Engineer: The target is an MmcQ/YjbR family DNA-binding protein from Eubacteriales: MTREAVFAYAKEQFGTEPEHLWANDPGAAVLRHAGSRKWYALVMEVRRERLGLPGVGCVWVMDVKCDPALVGALRTHAGFLPAYHMNKDRWVSLLLDGAVGCAEGLQLLDMSYALAAPKLKKASRKANTDKQATEGTGNEKSNCDR

The starting design is a 75-residue minibinder: MSDDEKEIIKELRKFAKKAKKGGSSVSAFRKALKKLNRYLRKQQKSGKEVSEELFSVIFELIALYAAKIKEEQQQ

Predicted structure:
Amino acid sequence: MTREAVFAYAKEQFGTEPEHLWANDPGAAVLRHAGSRKWYALVMEVRRERLGLPGVGCVWVMDVKCDPALVGALRTHAGFLPAYHMNKDRWVSLLLDGAVGCAEGLQLLDMSYALAAPKLKKASRKANTDKQATEGTGNEKSNCDR
Amino acid sequence: MSDDEKEIIKELRKFAKKAKKGGSSVSAFRKALKKLNRYLRKQQKSGKEVSEELFSVIFELIALYAAKIKEEQQQ
Repeated sequence: MTREAVFAYAKEQFGTEPEHLWANDPGAAVLRHAGSRKWYALVMEVRRERLGLPGVGCVWVMDVKCDPALVGALRTHAGFLPAYHMNKDRWVSLLLDGAVGCAEGLQLLDMSYALAAPKLKKASRKANTDKQATEGTGNEKSNCDR
Repeated sequence: MSDDEKEIIKELRKFAKKAKKGGSSVSAFRKALKKLNRYLRKQQKSGKEVSEELFSVIFELIALYAAKIKEEQQQ
């Protein structure tokens, strides 16, 4: 699974483009629902040491929304990590370095999009917003470049 | 692969077959995945990795689950 494949799929399947919300981390990107603006993915370049990974340098990571029942299962497989920055009970991180297959990554992206979607019928009163790091201070400091 | 892992794979495959026929709900998926999660927590403490076979079944369930979530959101 690669960063480019994520963005291409999101554009084609969901009609969404990446948004770069942090001036001091311009590579970090958010994918959000067009209407509700809820986040369904976050793509960041992160130092391997901050992820508990061996080796030096950085890796691209995607956070996706995940059912809490699946988070534990996914984290037992190579290429999956406890969510970086986002809520660890409802989000999971996956490496965008090829460790996770493209089909698997896209299936998770589909699930995240569905989980973040507003309900069409009898919309919840005020959508209990999945808490999103919409404030600029929610992200960790820049990784490889900063 | 342990006998316990073979058993959970068998159970999840049965569930997947029912789900493909439309016989499962979002709630039923969550219950099946909670059972899987309890199994994996025990294995994670021992440092064991998920077999390739179990991982394949998990992703089959993820695809079915995502479709069911979308379906129930539109009721």

How does it sit?

Analyst: None of these binders has been made or tested, so all structures and outcomes are predictions. Binder helices 2 and 3 lie against a mostly helical surface. Helix 3 sets Phe55, Phe59, Ile62 and Ile69 along a hydrophobic strip that includes target Leu70, Leu74, Leu108, Met111 and Leu115. Binder Arg30 forms a salt bridge with target Asp67, which also accepts a hydrogen bond from binder Tyr65.

Engineer: Taking residues as the binder's unless we say target, what about Gln44 to His, Ile69 to Met and Lys70 to Met?

Analyst: Gln44 in helix 2 touches target Thr76, Ile69 meets target Ala114 and Leu115, and Lys70 has no stable partner. This variant ranks far better and becomes the template. His44 makes no lasting contact, Met69 keeps isoleucine's partners, and Met70 reaches target Phe14, Asp110, Tyr113 and Ala114. That added packing probably helps, though no substitution is isolated.

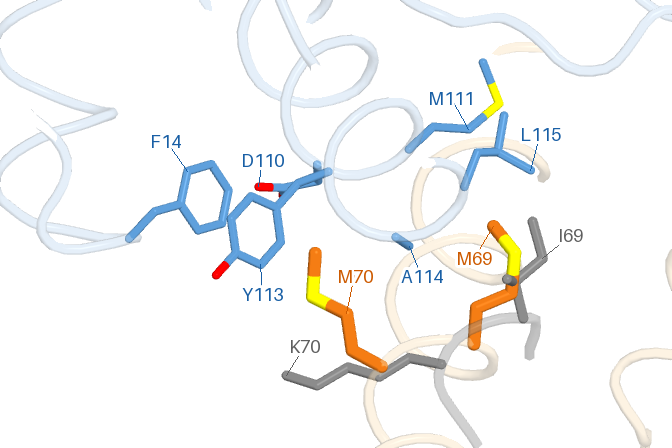
Ile69 to Met and Lys70 to Met near target Tyr113, Ala114 and Leu115, with old side chains gray, new ones orange and target residues blue. Each close-up shows one of several predicted models, with close polar atoms joined by dashes; the text counts only contacts that most of the models share.

Engineer: Asn37 to Ile, Phe55 to Asn and Met69 to Val?

Analyst: Asn37 in helix 2 touches target Ala69, Phe55 covers target Leu74, His77 and Phe80, and Met69 meets target Ala114 and Leu115. The modelled interface deteriorates sharply. Ile37 adds target Ala73 and Asn55 hydrogen-bonds to target His77, apparently too little to replace the hydrophobic packing lost at 55 and 69.

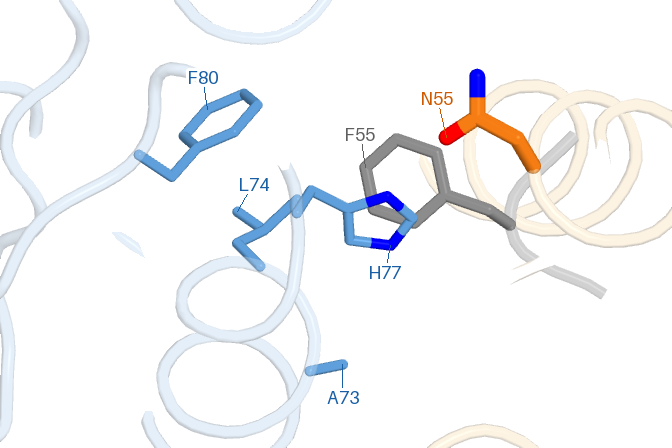
Phe55 to Asn beside target Leu74, His77 and Phe80.

Engineer: How about Asn37 to Leu, Phe59 to His and Met69 to Phe?

Analyst: Asn37 and Met69 sit as before, while Phe59 nestles among target Leu74, Phe80, Glu104, Gln107 and Leu108. The variant ranks far worse, with no reliable placement. Histidine may be too polar for that pocket.

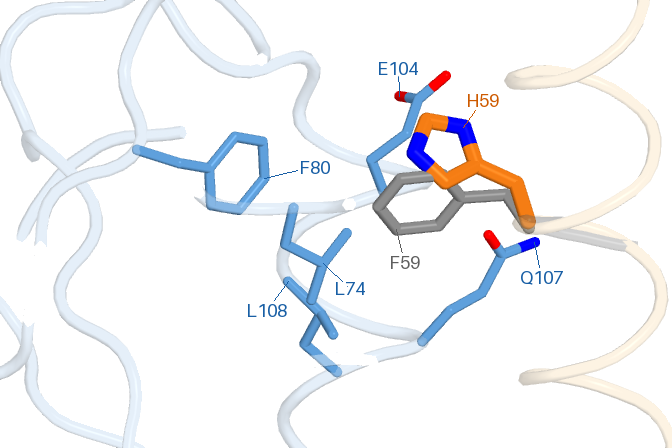
Phe59 to His, overlaid on the template's pose, near target Leu74, Phe80 and Leu108.

Engineer: Leu36 to Met and Ala63 to Leu?

Analyst: Leu36 in helix 2 grazes target Leu70, and Ala63 in helix 3 rests on target Gln107. This pair ranks far worse, and its binding geometry is uncertain. Leucine might crowd a spot where the helices approach closely.

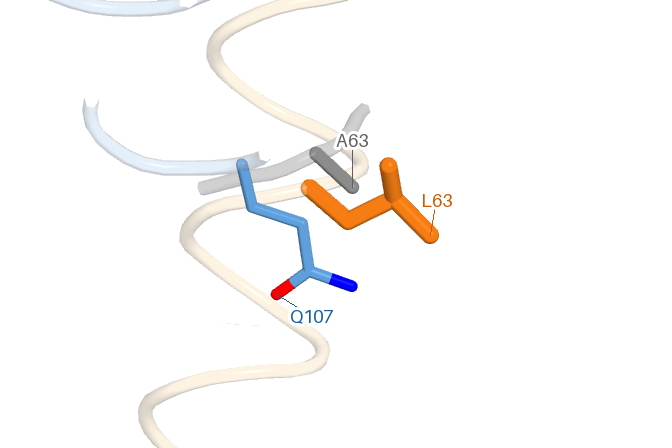
Ala63 to Leu beside target Gln107.

Engineer: What happens with Leu33 to Lys, Glu52 to Val and Glu72 to Arg?

Analyst: Leu33 in helix 2 lies against target Asp67 and Leu70. In helix 3, Glu52 hydrogen-bonds to target His77 and Glu72 is unengaged. The ranking is far worse, with no dependable pose. Placing a charge against leucine and removing a hydrogen-bond partner could both contribute.

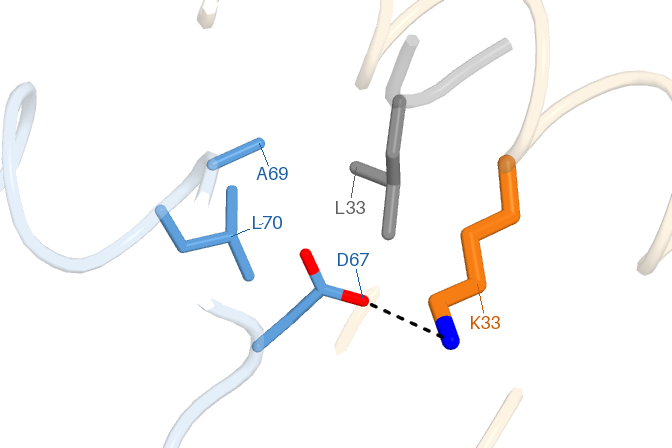
Leu33 to Lys near target Asp67 and Leu70.

Engineer: Leu33 to Met, Phe59 to Arg and Gln73 to Trp?

Analyst: Leu33 touches target Asp67 and Leu70, Phe59 fills its pocket, and Gln73 hydrogen-bonds to the backbone of target Ala114. The modelled interface deteriorates greatly. Met33 keeps leucine's partners, while Trp73 lies on target Ala117 and Pro118 without the hydrogen bond. Arg59 forms a salt bridge with target Glu104, probably a poor exchange for a buried ring.

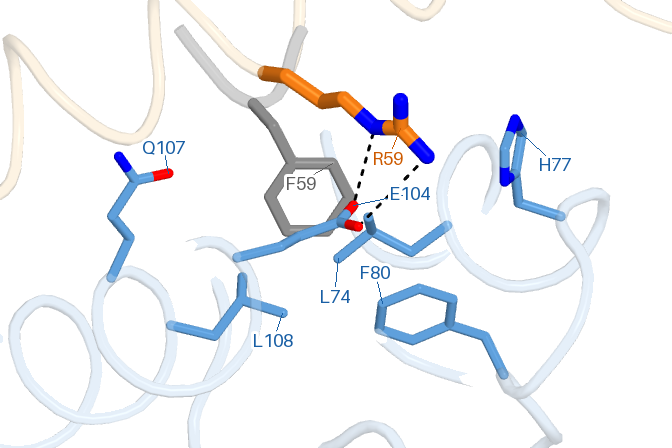
Phe59 to Arg near target Leu74, Glu104 and Leu108.

Engineer: And Phe59 to Asn, Tyr65 to Ser and Met70 to Phe?

Analyst: Phe59 occupies the pocket, Tyr65 engages target Asp67 and Met111, and Met70 lies by target Tyr113. This ranks far worse and cannot be placed confidently. Swapping rings for small polar groups likely removes too much packing.

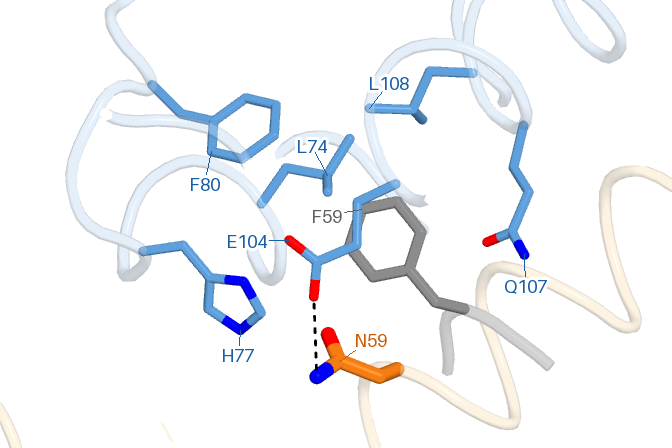
Phe59 to Asn among target Leu74, Phe80 and Leu108.

Engineer: Gly23 to Asn and Gln74 to Ala?

Analyst: Neither Gly23, in a loop, nor Gln74, near the end of helix 3, consistently touches the target. The variant ranks better and is the new template. The replacements make no stable contact either, so the contacts leave this gain unexplained.

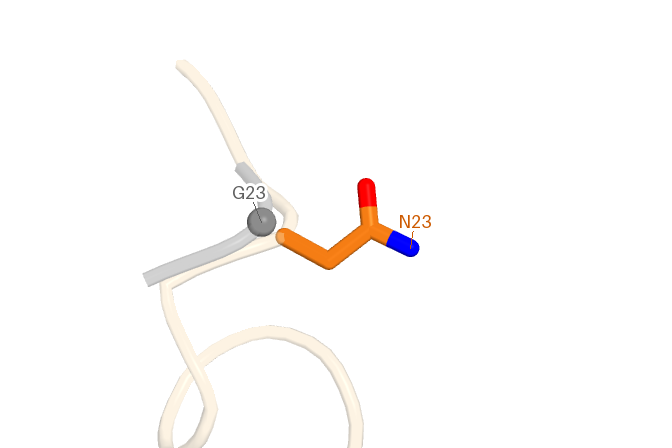
Gly23 to Asn, with no target residue close enough to draw.

Engineer: What of Phe55 to Tyr and Met69 to Gln?

Analyst: In this template, Phe55 touches target Leu74 and His77, and Met69 spans target Met111, Ala114 and Leu115. The result ranks far worse. Tyr55 exchanges target Leu74 for Phe80, and Gln69 retains only target Ala114. Added polarity may suit these greasy surfaces poorly.

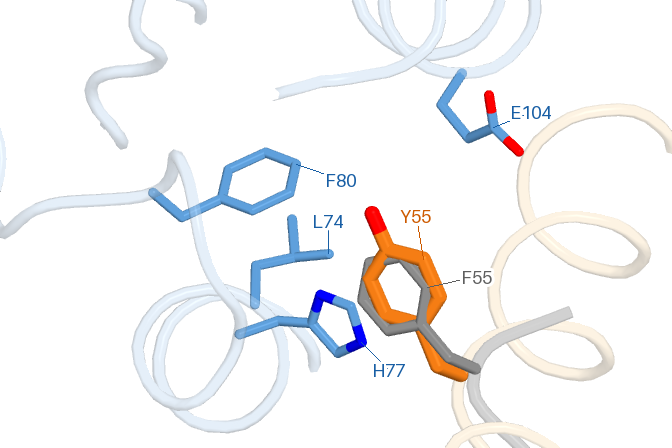
Phe55 to Tyr beside target Leu74, His77 and Phe80.

Engineer: Met69 to Tyr and Met70 to Asp?

Analyst: The methionines cover the patch around target Ala114. Without them, the modelled interface deteriorates severely. Tyr69 still meets target Ala114 and Leu115, but Asp70 only brushes target Ala114, and Gln73 loses its hydrogen bond. A short acid probably packs poorly, especially near target Asp110.

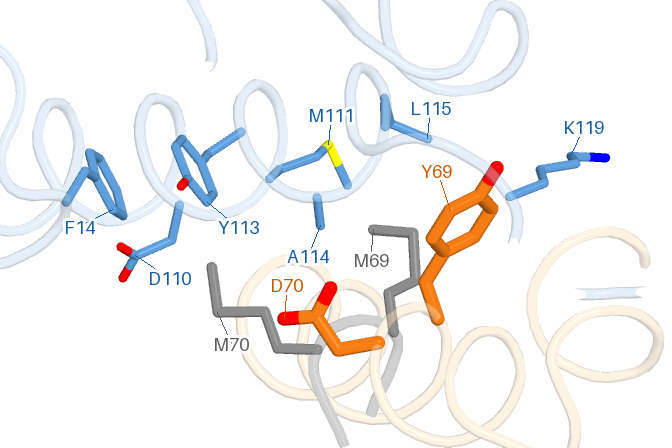
Met69 to Tyr and Met70 to Asp near target Asp110, Ala114 and Leu115.

Engineer: Leu33 to Ala, Lys48 to Asn and Phe55 to Trp?

Analyst: Leu33 meets target Asp67 and Leu70, loop residue Lys48 is unengaged, and Phe55 meets target Leu74 and His77. This one ranks worse. Trp55 keeps those partners, Asn48 stays free, and Ala33 retains only target Leu70. Despite gains elsewhere, Ile62, Tyr65 and Met70 lose some packing, which may explain the decline.

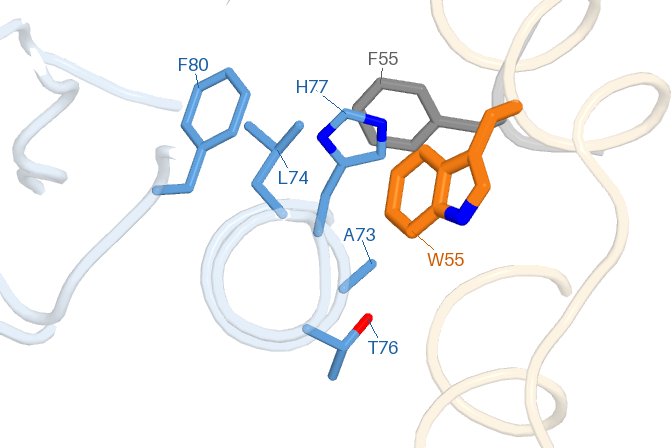
Phe55 to Trp near target Leu74 and His77.

Engineer: How do Arg30 to Gln, Leu33 to Val and Met69 to Lys fare?

Analyst: Arg30 has no stable partner in this template, Leu33 sits as before, and Met69 covers its nonpolar patch. Together they rank far worse. Gln30 stays free and Val33 touches target Ala69 and Leu70. Lys69 gives up the packing and approaches target Lys119, suggesting charge repulsion.

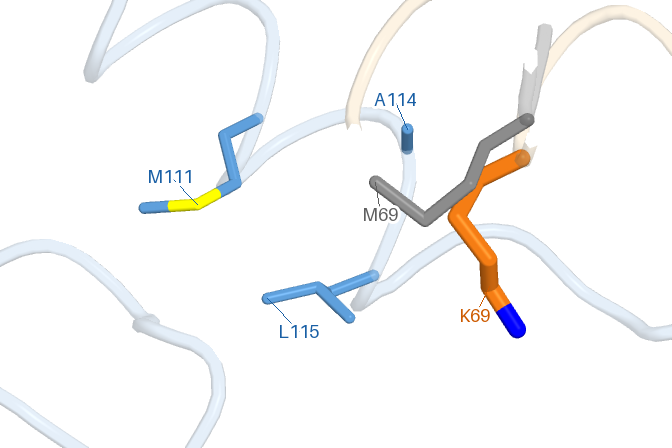
Met69 to Lys beside target Met111, Ala114 and Leu115.

Engineer: Asn37 to Phe and Phe55 to Thr?

Analyst: Asn37 rests on target Ala69, and Phe55 on target Leu74 and His77. The modelled interface deteriorates markedly. Phe37 gains no partner, while Thr55 hydrogen-bonds to target His77 but leaves target Leu74. As with asparagine, a polar bond seems not to replace the ring.

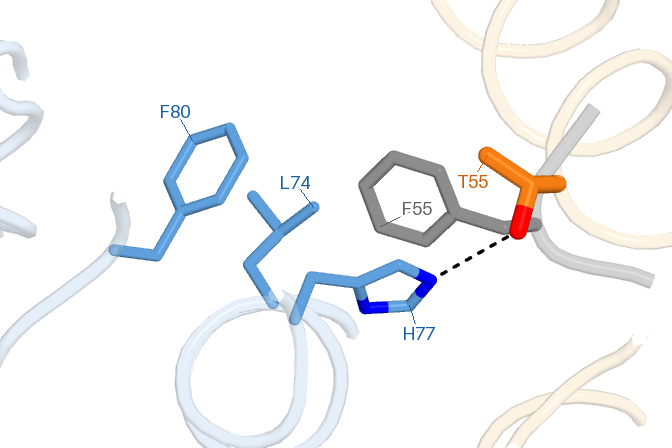
Phe55 to Thr near target Leu74, His77 and Phe80.

Engineer: Phe59 to Gly and Tyr65 to Leu?

Analyst: Phe59 fills the pocket by target Leu108, and Tyr65 hydrogen-bonds to target Asp67. The variant ranks far worse, without a trustworthy pose. Glycine would presumably empty the pocket and loosen the helix, and leucine has no hydroxyl to donate.

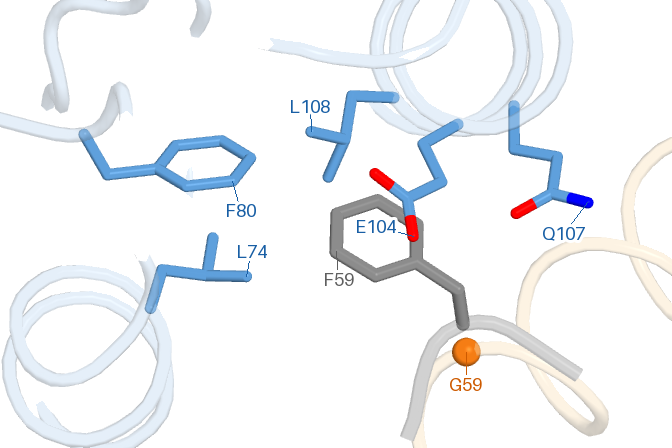
Phe59 to Gly among target Leu74, Phe80 and Leu108.

Engineer: What about Ser46 to Lys, Ala63 to Gly and Met69 to Ile?

Analyst: Ser46 in helix 2 is unengaged, Ala63 touches target Gln107, and Met69 spans target Met111, Ala114 and Leu115. The combination ranks worse. Lys46 stays free, Gly63 only skims its partner, Ile69 misses target Met111, and Met70 loses target Phe14 and Asp110. Thinner packing is a plausible cause.

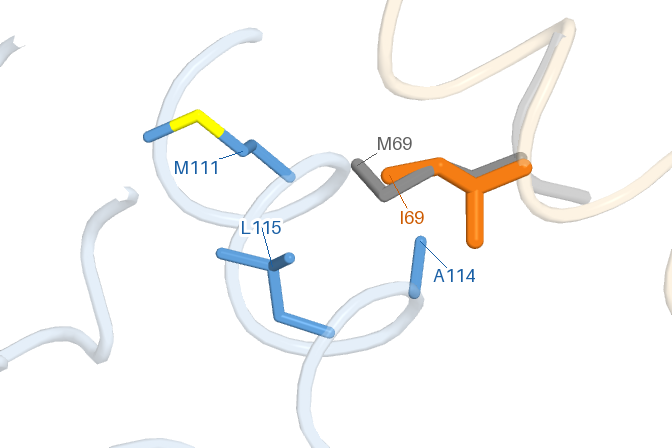
Met69 to Ile beside target Met111, Ala114 and Leu115.

Engineer: Leu40 to Ile, Phe55 to Trp and Ala63 to Gly?

Analyst: Leu40 in helix 2 touches target Ala73, Phe55 target Leu74 and His77, and Ala63 target Gln107. The modelled interface improves, making this the template. Ile40 keeps its partner, Trp55 adds target Ala73, and Gly63 hardly makes contact. Arg30 regains its salt bridge, Asn37 hydrogen-bonds to the backbone of target Ala73, and Arg41 meets target Gly72, although Met70 loses some packing. Helix 2 may be seated better. Trp55 and Gly63 each appear in a lower-ranked variant too, so context seems to matter.

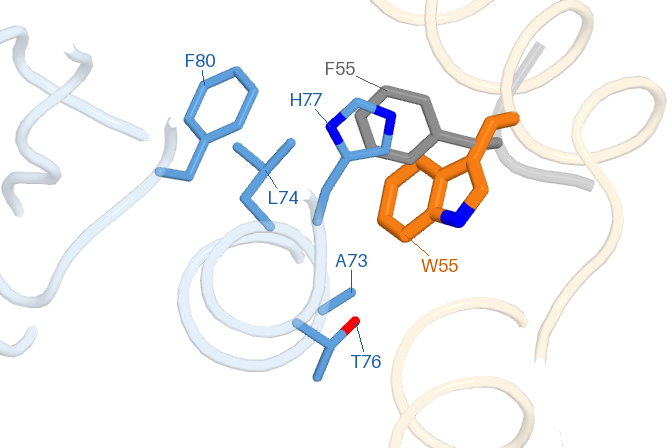
Phe55 to Trp near target Ala73, Leu74 and His77.

Engineer: Arg41 to Asn, Tyr65 to Trp and Gln73 to Trp?

Analyst: Arg41 touches target Gly72, while Tyr65 and Gln73 hydrogen-bond to target Asp67 and Ala114 respectively. This ranks worse. Asn41 keeps its contact, and the tryptophans lean on target Asp67 and Pro118 without those bonds. Bulk apparently cannot stand in for them.

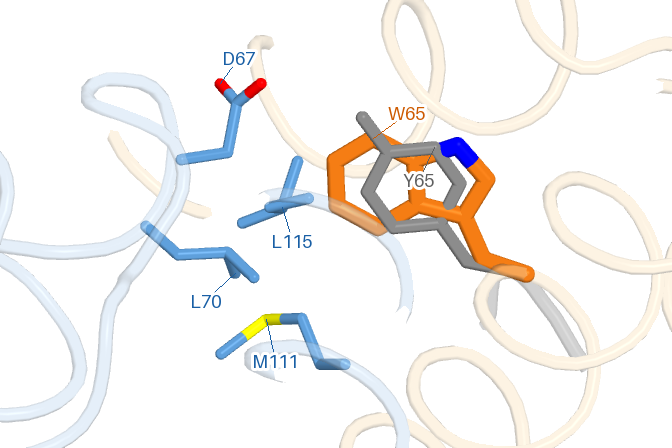
Tyr65 to Trp beside target Asp67 and Met111.

Engineer: Leu33 to Ala, Phe59 to Asn and Ile62 to Phe?

Analyst: Leu33 touches target Leu70, Phe59 fills its pocket, and Ile62 fits among target Leu70, Gln107, Leu108 and Met111. The variant ranks far worse, and no convincing pose emerges. Lost packing at 33 and 59, or crowding at 62, could be responsible.

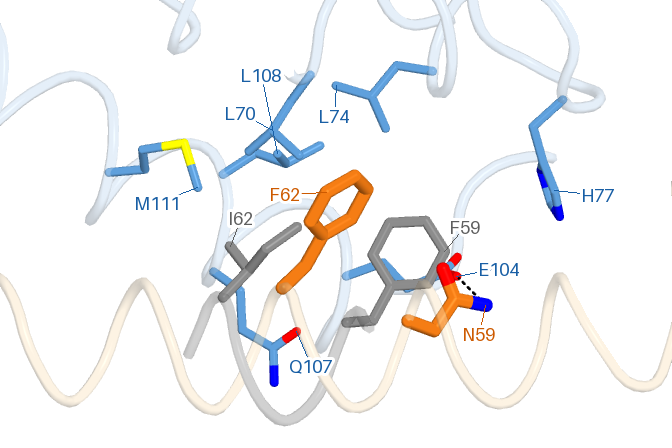
Ile62 to Phe and Phe59 to Asn near target Leu70, Leu74, Leu108 and Met111.

Engineer: Glu7 to Ala, Lys14 to Ala and Arg41 to Val?

Analyst: Glu7 and Lys14 in helix 1 have no stable target partners, and Arg41 touches target Gly72. The ranking is essentially unchanged, so the template stays. The alanines remain free and Val41 keeps the contact, suggesting these charges matter little.

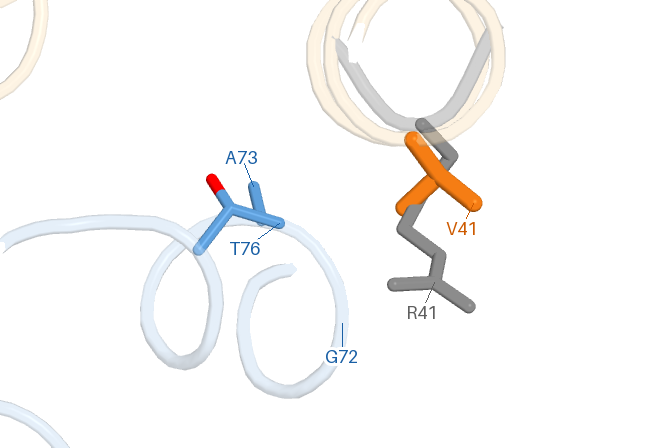
Arg41 to Val near target Gly72, Ala73 and Thr76.

Engineer: Which design is best overall?

Analyst: The current template: MSDDEKEIIKELRKFAKKAKKGNSSVSAFRKALKKLNRYIRKQHKSGKEVSEELWSVIFELIGLYAAKMMEEQAQ

It carries Asn23, Ile40, His44, Trp55, Gly63, Met69, Met70 and Ala74. It ranks far better than the start, with a confidently predicted interface.

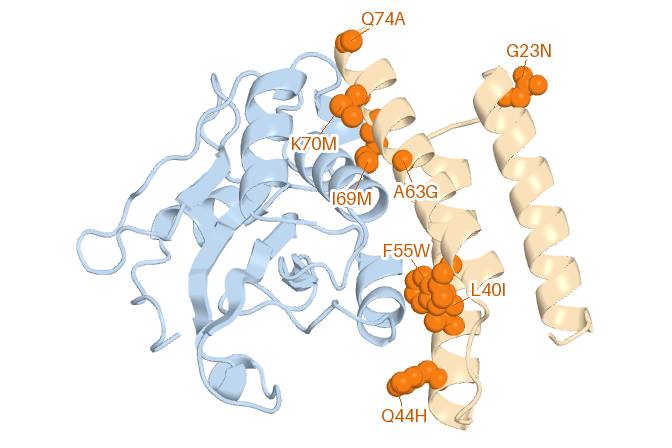
The final complex, with the target pale blue, the binder pale orange and side chains that differ from the start as orange spheres.

Engineer: What does this target want from a binder?

Analyst: The predictions favor a hydrophobic face on helix 3: Phe or Trp at 55 over target Leu74 and His77, Phe59 in the pocket, Ile62 beside it, a small residue at 63, and flexible methionines at 69 and 70 around target Ala114. Helix 2 supports this with aliphatic side chains at 33 and 40. Arg30 and Tyr65 supply polar contacts to target Asp67, and Gln73 to the target backbone.

They disfavor small polar residues at 55, polar, charged or tiny ones at 59, charges at 33, 69 or 70, and losing the hydrogen bonds at 65 and 73. Because every variant combines substitutions, each positional preference remains an inference.